# Designing a minibinder against a bacterial rubrerythrin family protein

The target is a bacterial rubrerythrin family protein.

Target sequence: MDKDFTLLMEESTNLELNVADLYLLFNSLFPEDSNFWWELALEEKSHAALIRSGKDFFEPKNQFPHDLLADSLQTLKDINSKLNLLIKKYKDTSPSREEAFNIAFKLENSASELHYQNFMSKETSSRIDNIFKQLNKDDKDHAMRICSYMENHGIPLQSKNG

Starting binder: MKSKINKKLEEKLLKAADKNAKLFLDMPKHPGISDDKKDKIIEYIIKVIAYLIMAAEEAIEEEQ

Every structure and effect described here is a model's prediction, and none has been tested by experiment.

## The first helix and its neighbours

The first variant makes the binder edits M27V and M54A. Met27, on the first helix, nestles among the target's Leu24, Trp38, Ala41, Leu42 and Lys45, while Met54, on the second, touches target Ile131. The variant is predicted to bind more weakly, so the starting binder remains the parent sequence. Ala54 keeps its contact, but Val27 misses target Leu24 and Ala41, probably because it is too short.

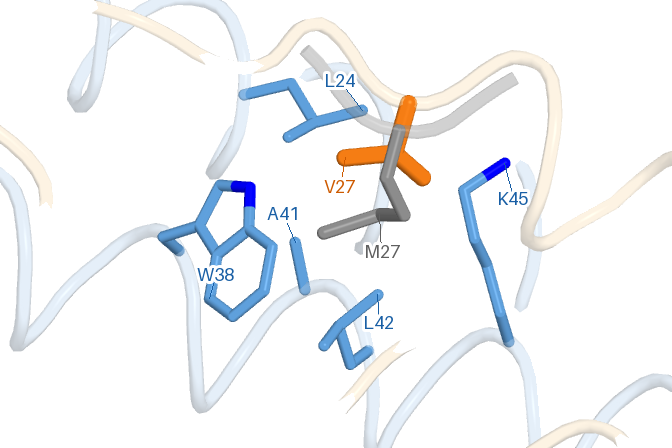
M27V beside target Leu24, Trp38 and Ala41, with the old side chain gray, the new one orange and target residues blue. These views use one predicted model apiece and draw its polar contacts as dashes; some don't hold up in repeat predictions, and the text doesn't count them.

F24E and Y44E replace two aromatic rings: Phe24 rests on target Leu42, Lys45, Ser46 and Ala49, and Tyr44, from the second helix, on target Leu42, Glu43 and Ser46. Predicted affinity decreases sharply. The binder shifts, Glu24 pairs with target Arg52, and Glu44 has no lasting partner. A salt bridge seems a poor exchange for covering the target's hydrophobic Leu42.

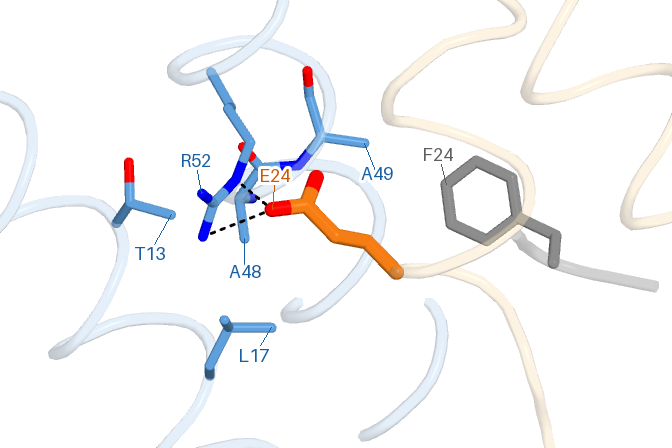
F24E near target Ala49 and Arg52, with the old binder laid onto the new pose.

Next come L13A and E63S. Leu13 lies against target Phe57, and Glu63, near the binder's end, grazes target Lys61. The modelled interface deteriorates. Ala13 hardly reaches the phenylalanine and Ser63 makes no stable contact, so lost hydrophobic packing is one plausible cause.

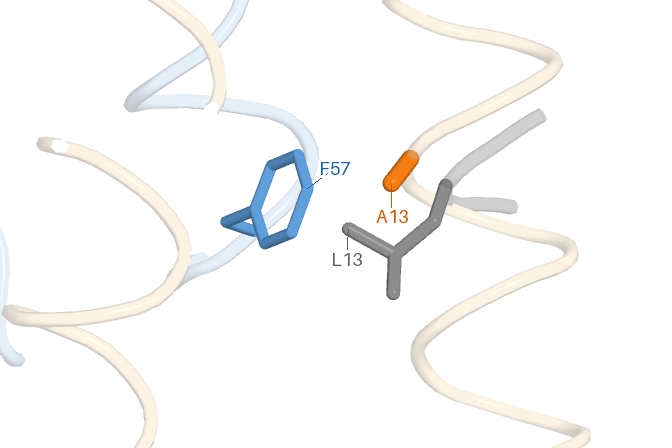
L13A beside target Phe57.

F24S, K47N and E62R alter the ring beside target Leu42, a lysine lying on target Leu135 and a glutamate hydrogen-bonded to target Gln63. Together they are predicted to impair binding severely. The binder cannot be placed reliably, so blaming the missing ring is only a guess.

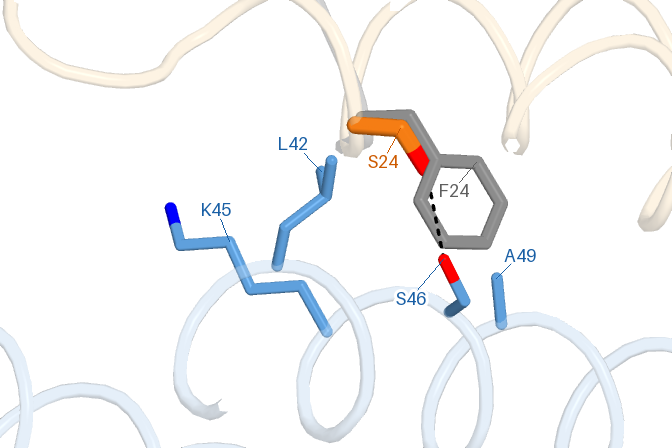
F24S with target Leu42, Lys45, Ser46 and Ala49.

F24I and Y44R return to the two rings that share target Leu42 and Ser46. This variant is predicted to bind much more weakly. In a shifted pose, Ile24 touches only target Leu42, Arg44 finds no steady partner, and binder Leu9 and Leu13 leave target Phe57. The rings may help to seat the whole binder.

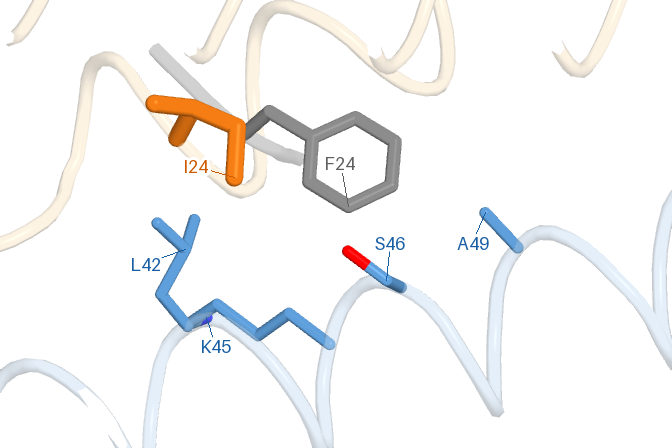
F24I with target Leu42, Lys45, Ser46 and Ala49.

## Across the two-helix face

L52I and E58I both lie on the second helix, where Leu52 touches target Ser53 and Phe57, and Glu58 pairs with target Arg127 and touches Ile128. Predicted affinity is essentially unchanged, and neither edit is kept. Ile52 holds the same partners, while Ile58 lies against target Arg127, Ile128 and Ile131. The added nonpolar contact may offset the lost salt bridge.

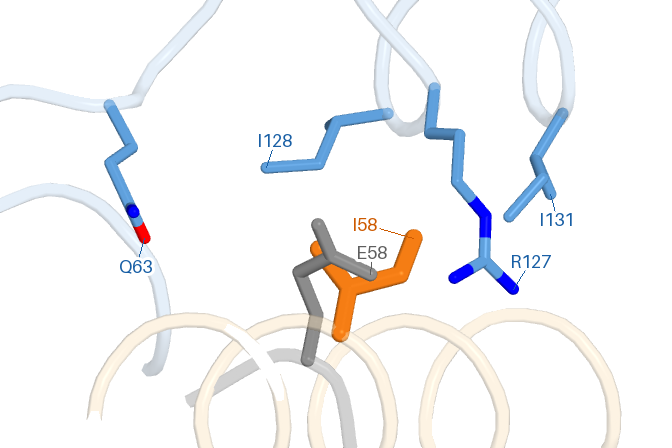
E58I among target Arg127, Ile128 and Ile131.

D26A and M27L change adjacent residues: Asp26 only brushes target Lys45, and Met27 fills the pocket beside target Trp38. The pair is predicted to be very harmful. Ala26 has no stable contact, Leu27 keeps every partner except target Ala41, and binder Pro28 loses its packing against Trp38. Branched leucine may fit less well than flexible methionine, though such small changes hardly explain so large an effect.

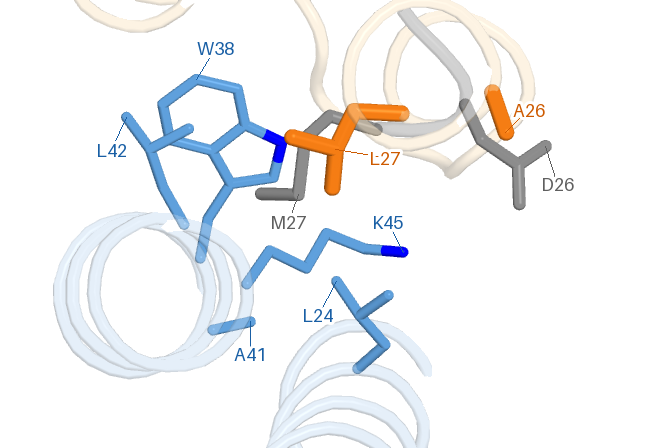
M27L and D26A near target Trp38, Ala41 and Lys45.

The next variant combines K12W, L23Q and Y44L. Lys12 touches target Asp56 and Phe57, Leu23 touches target Leu17 and Lys45, and each makes a hydrogen bond; Tyr44 covers target Leu42, Glu43 and Ser46. Predicted affinity decreases steeply. No trustworthy pose emerges, so the loss cannot be traced to one edit.

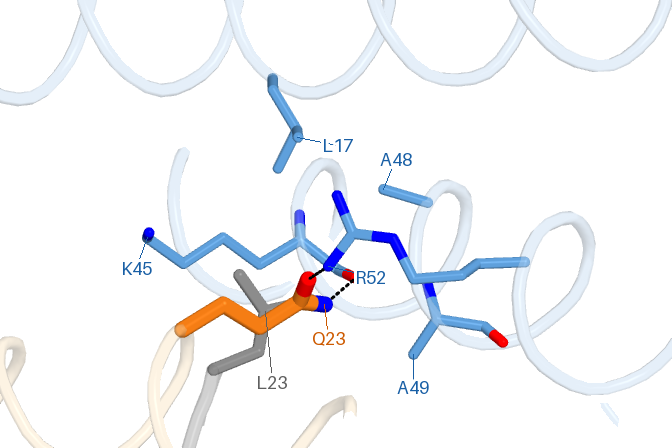
L23Q with target Leu17, Lys45 and Arg52.

M27V reappears with Y44Q, changing two residues that both touch target Leu42. The modelled interface deteriorates greatly. The binder moves, Val27 again misses target Leu24 and Ala41, and Gln44 makes no lasting contact. Because M27V did less damage alongside M54A, losing the tyrosine probably adds to the harm.

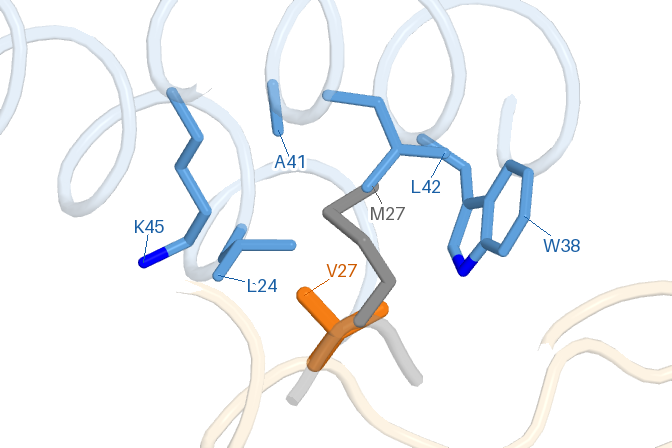
M27V among target Leu24, Trp38, Ala41 and Leu42.

K47Y and Y51I sit midway along the second helix. Lys47 touches target Leu135, and Tyr51 reaches target Leu50, Phe58, Ile131, Phe132 and Leu135. The pair is predicted to be harmless but offers no gain, so the parent sequence stays. The pose shifts and neither new residue holds a steady contact, which leaves this tolerance unexplained.

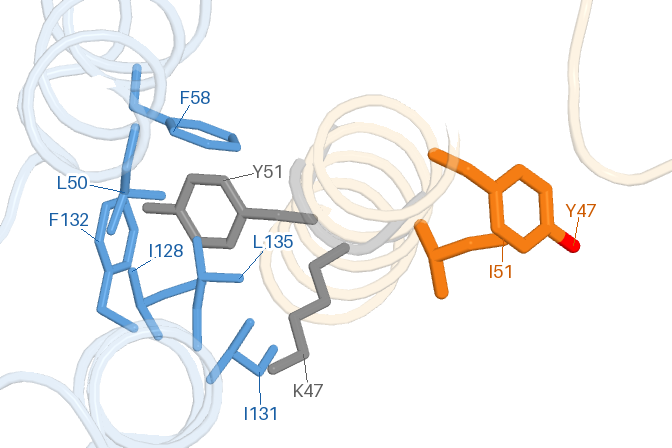
Y51I and K47Y near target Leu50, Phe132 and Leu135.

K19D reverses a positive charge lying against the target's positive Arg52, and Y44H puts a smaller ring over target Leu42, Glu43 and Ser46. The variant is predicted to bind more weakly. Asp19 scarcely reaches the arginine, and His44 loses target Ser46. Any relief of repulsion seems too small to repay the lost packing.

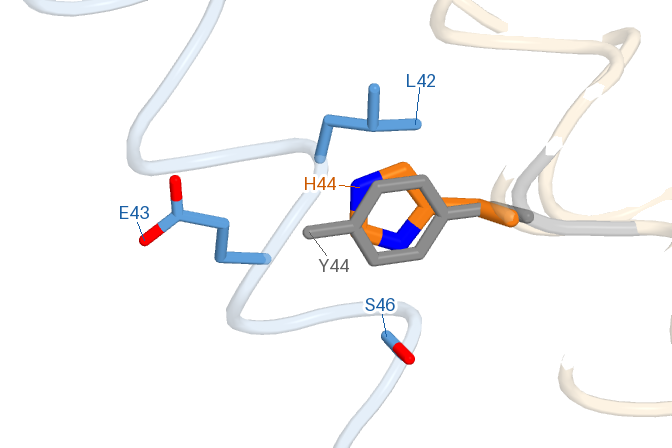
Y44H beside target Leu42, Glu43 and Ser46.

K37W replaces a lysine that hydrogen-bonds to target Asn35 and touches Trp38, while Y44V shrinks the tyrosine over target Leu42. These edits are predicted to impair binding. Trp37 keeps only target Trp38, and Val44 keeps target Leu42 and Ser46 but not Glu43. Either loss could matter, and the parent sequence is still the starting binder.

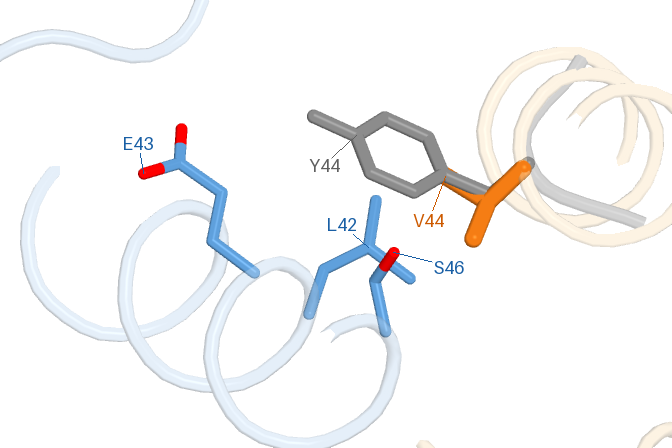
Y44V beside target Leu42, Glu43 and Ser46.

## The patch around target Ile131

A50K and E58Y change an alanine with no steady target contact and the glutamate paired with target Arg127. The variant is predicted to bind more tightly and becomes the parent sequence. Lys50 has no stable partner, whereas Tyr58 spreads over target Phe58, Arg127, Ile128 and Ile131. A broad ring covering this largely nonpolar patch is the likelier explanation, although the edits are not tested apart.

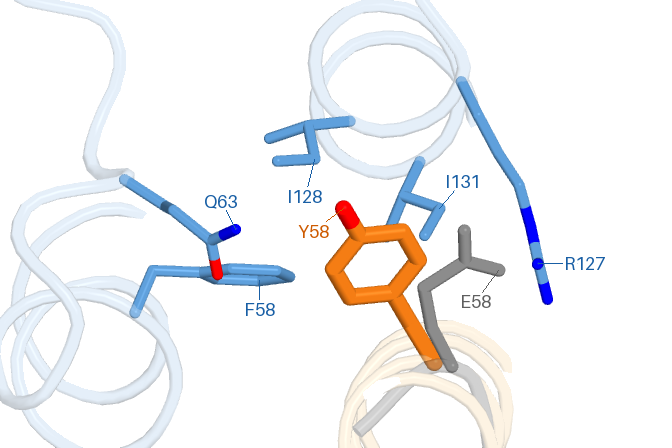
E58Y among target Phe58, Arg127, Ile128 and Ile131.

K19R, H30Y and Y51F follow. Lys19 lies against target Arg52, and His30, in the binder's loop, touches target Leu24. Tyr51 now hydrogen-bonds to the backbone of target Leu50 and Gly54, and touches Leu50, Ile131 and Leu135. Predicted affinity increases, and all three edits are carried forward. Arg19 adds a backbone hydrogen bond with target Arg52, Tyr30 bonds to target Asn27, and Phe51 fits against target Leu50, Ser53, Gly54, Ile131 and Phe132. The hydroxyl at binder position 51 appears dispensable, but any of the edits could supply the gain.

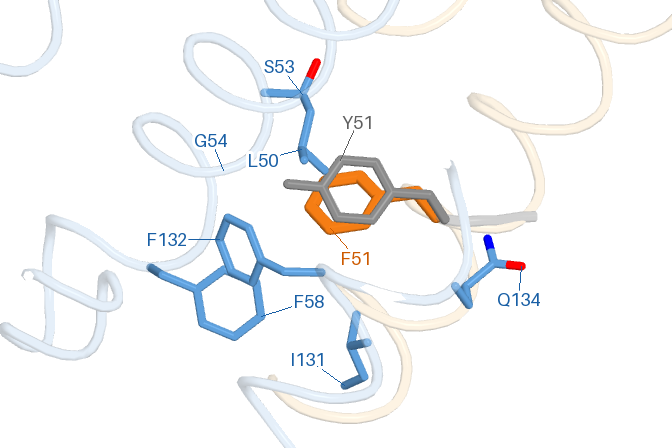
Y51F among target Leu50, Gly54, Ile131 and Phe132.

## Along the target helix from Trp38 to Phe57

L13V, L23E and I33V affect a leucine on target Phe57, another on target Leu17 and Lys45, and a loop isoleucine now just brushing target Trp38. Predicted affinity holds about level, and the edits are dropped. Val13 keeps its contact and Val33 has none. Glu23 forms salt bridges with target Lys45 and Arg52, which perhaps only balance the packing given up.

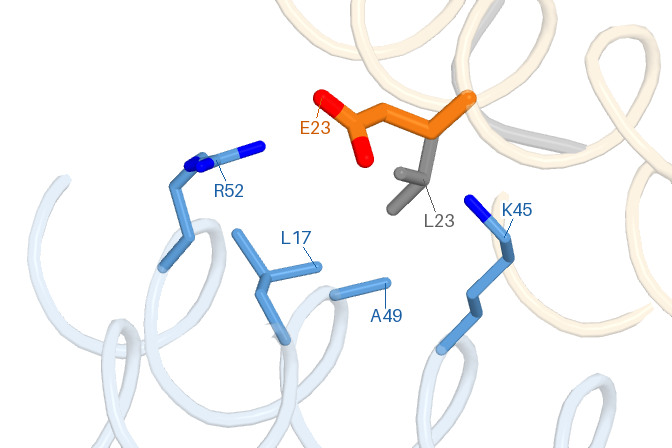
L23E near target Leu17, Lys45 and Arg52.

R19W and N20M replace polar neighbours: Arg19 lies on target Arg52, and Asn20 touches target Ala49 and hydrogen-bonds to Arg52 and Ser53. The variant is predicted to bind far more weakly. With no dependable pose to inspect, it is only a suggestion that bulky nonpolar groups suit this polar spot badly.

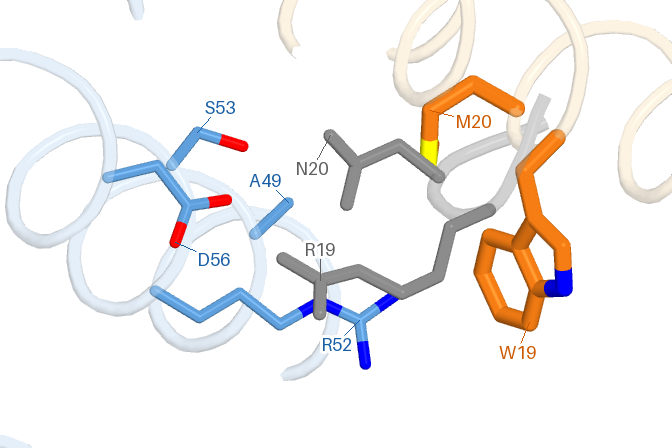
N20M and R19W near target Arg52 and Ser53, with the variant laid onto the earlier design's pose.

N20F and M27E exchange that same hydrogen-bonding asparagine and the methionine in the target's Trp38 pocket. The modelled interface deteriorates severely. Phe20 merely grazes target Ala49, while Glu27 pairs with target Lys45 but sits near the target's negative Asp21. Lost hydrogen bonds, lost pocket packing and repulsion may all contribute.

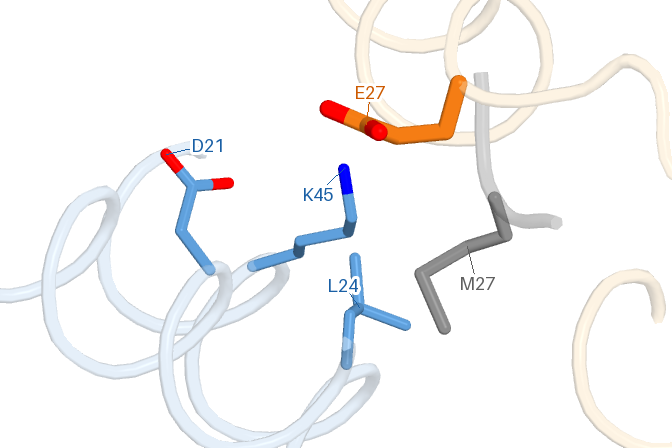
M27E near target Asp21, Leu24 and Lys45, with the old binder laid onto the new pose.

P28L replaces a proline touching target Leu24 and Trp38, and V48R a second-helix valine touching target Ala49 and Leu135. The pair is predicted to improve binding and joins the parent sequence. Leu28 makes no lasting contact. Arg48 hydrogen-bonds to target Ser46, including its backbone, and to Asn136, while lying along Ala49 and Leu50. Arginine's long stem and polar tip plausibly suit this mixed surface, though an indirect effect of Leu28 remains possible.

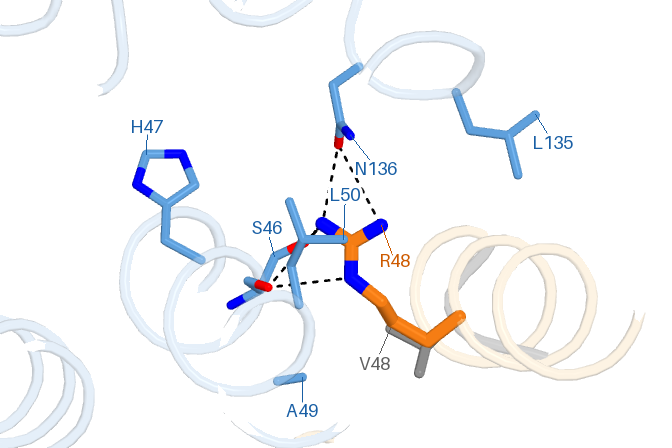
V48R among target Ser46, Ala49, Leu50 and Asn136.

A16Y and I41W enlarge an alanine that skims target Ser53 and Asp56 and an isoleucine resting on target Trp38. Predicted affinity decreases, so both are discarded. Tyr16 reaches target Asp56 and Phe57, and Trp41 adds target Leu42. However, binder Lys12 loses its hold on Asp56 and Phe57, suggesting that the tyrosine displaces a useful neighbour.

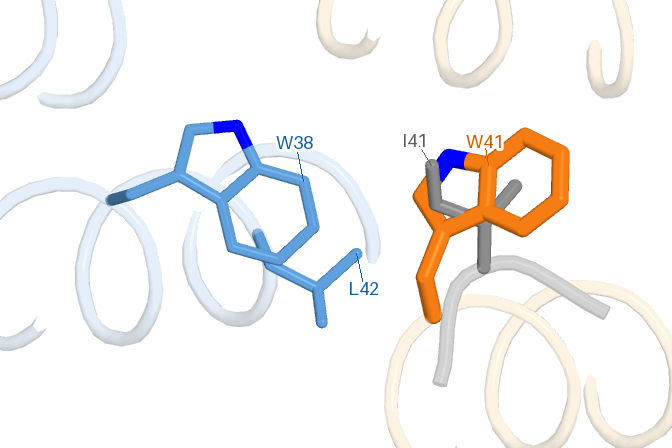
I41W beside target Trp38 and Leu42.

## The whole interface

The best design carries K19R, P28L, H30Y, V48R, A50K, Y51F and E58Y. It is predicted to bind much more tightly than the starting binder, and its interface is modelled with confidence.

Final binder: MKSKINKKLEEKLLKAADRNAKLFLDMLKYPGISDDKKDKIIEYIIKRIKFLIMAAEYAIEEEQ

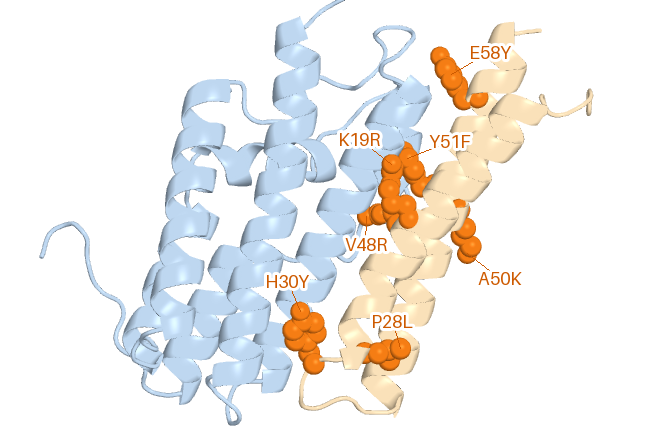
The final complex, with the target pale blue, the binder pale orange and side chains that differ from the start as orange spheres.

The predictions favor a binder that keeps Met27 in the target's Trp38 pocket, Phe24 and Tyr44 over target Leu42 and Ser46, and a small hydrogen-bonding Asn20 beside target Ser53. On the second helix, they favor aromatic Phe51 and Tyr58 around target Ile131, although isoleucine is tolerated at either position, and Arg48 bridging target Ser46 and Asn136. Binder Lys12 and Leu13, near target Phe57, also seem worth keeping. Since the edits always come in groups, each preference is an inference.

The predictions disfavor branched or charged replacements for binder Met27, trading away the rings at positions 24 and 44, large nonpolar residues at position 20, and bulk that crowds out an existing contact. They favor close coverage of the target's nonpolar patches, supported by hydrogen bonds, over salt bridges gained at the expense of packing.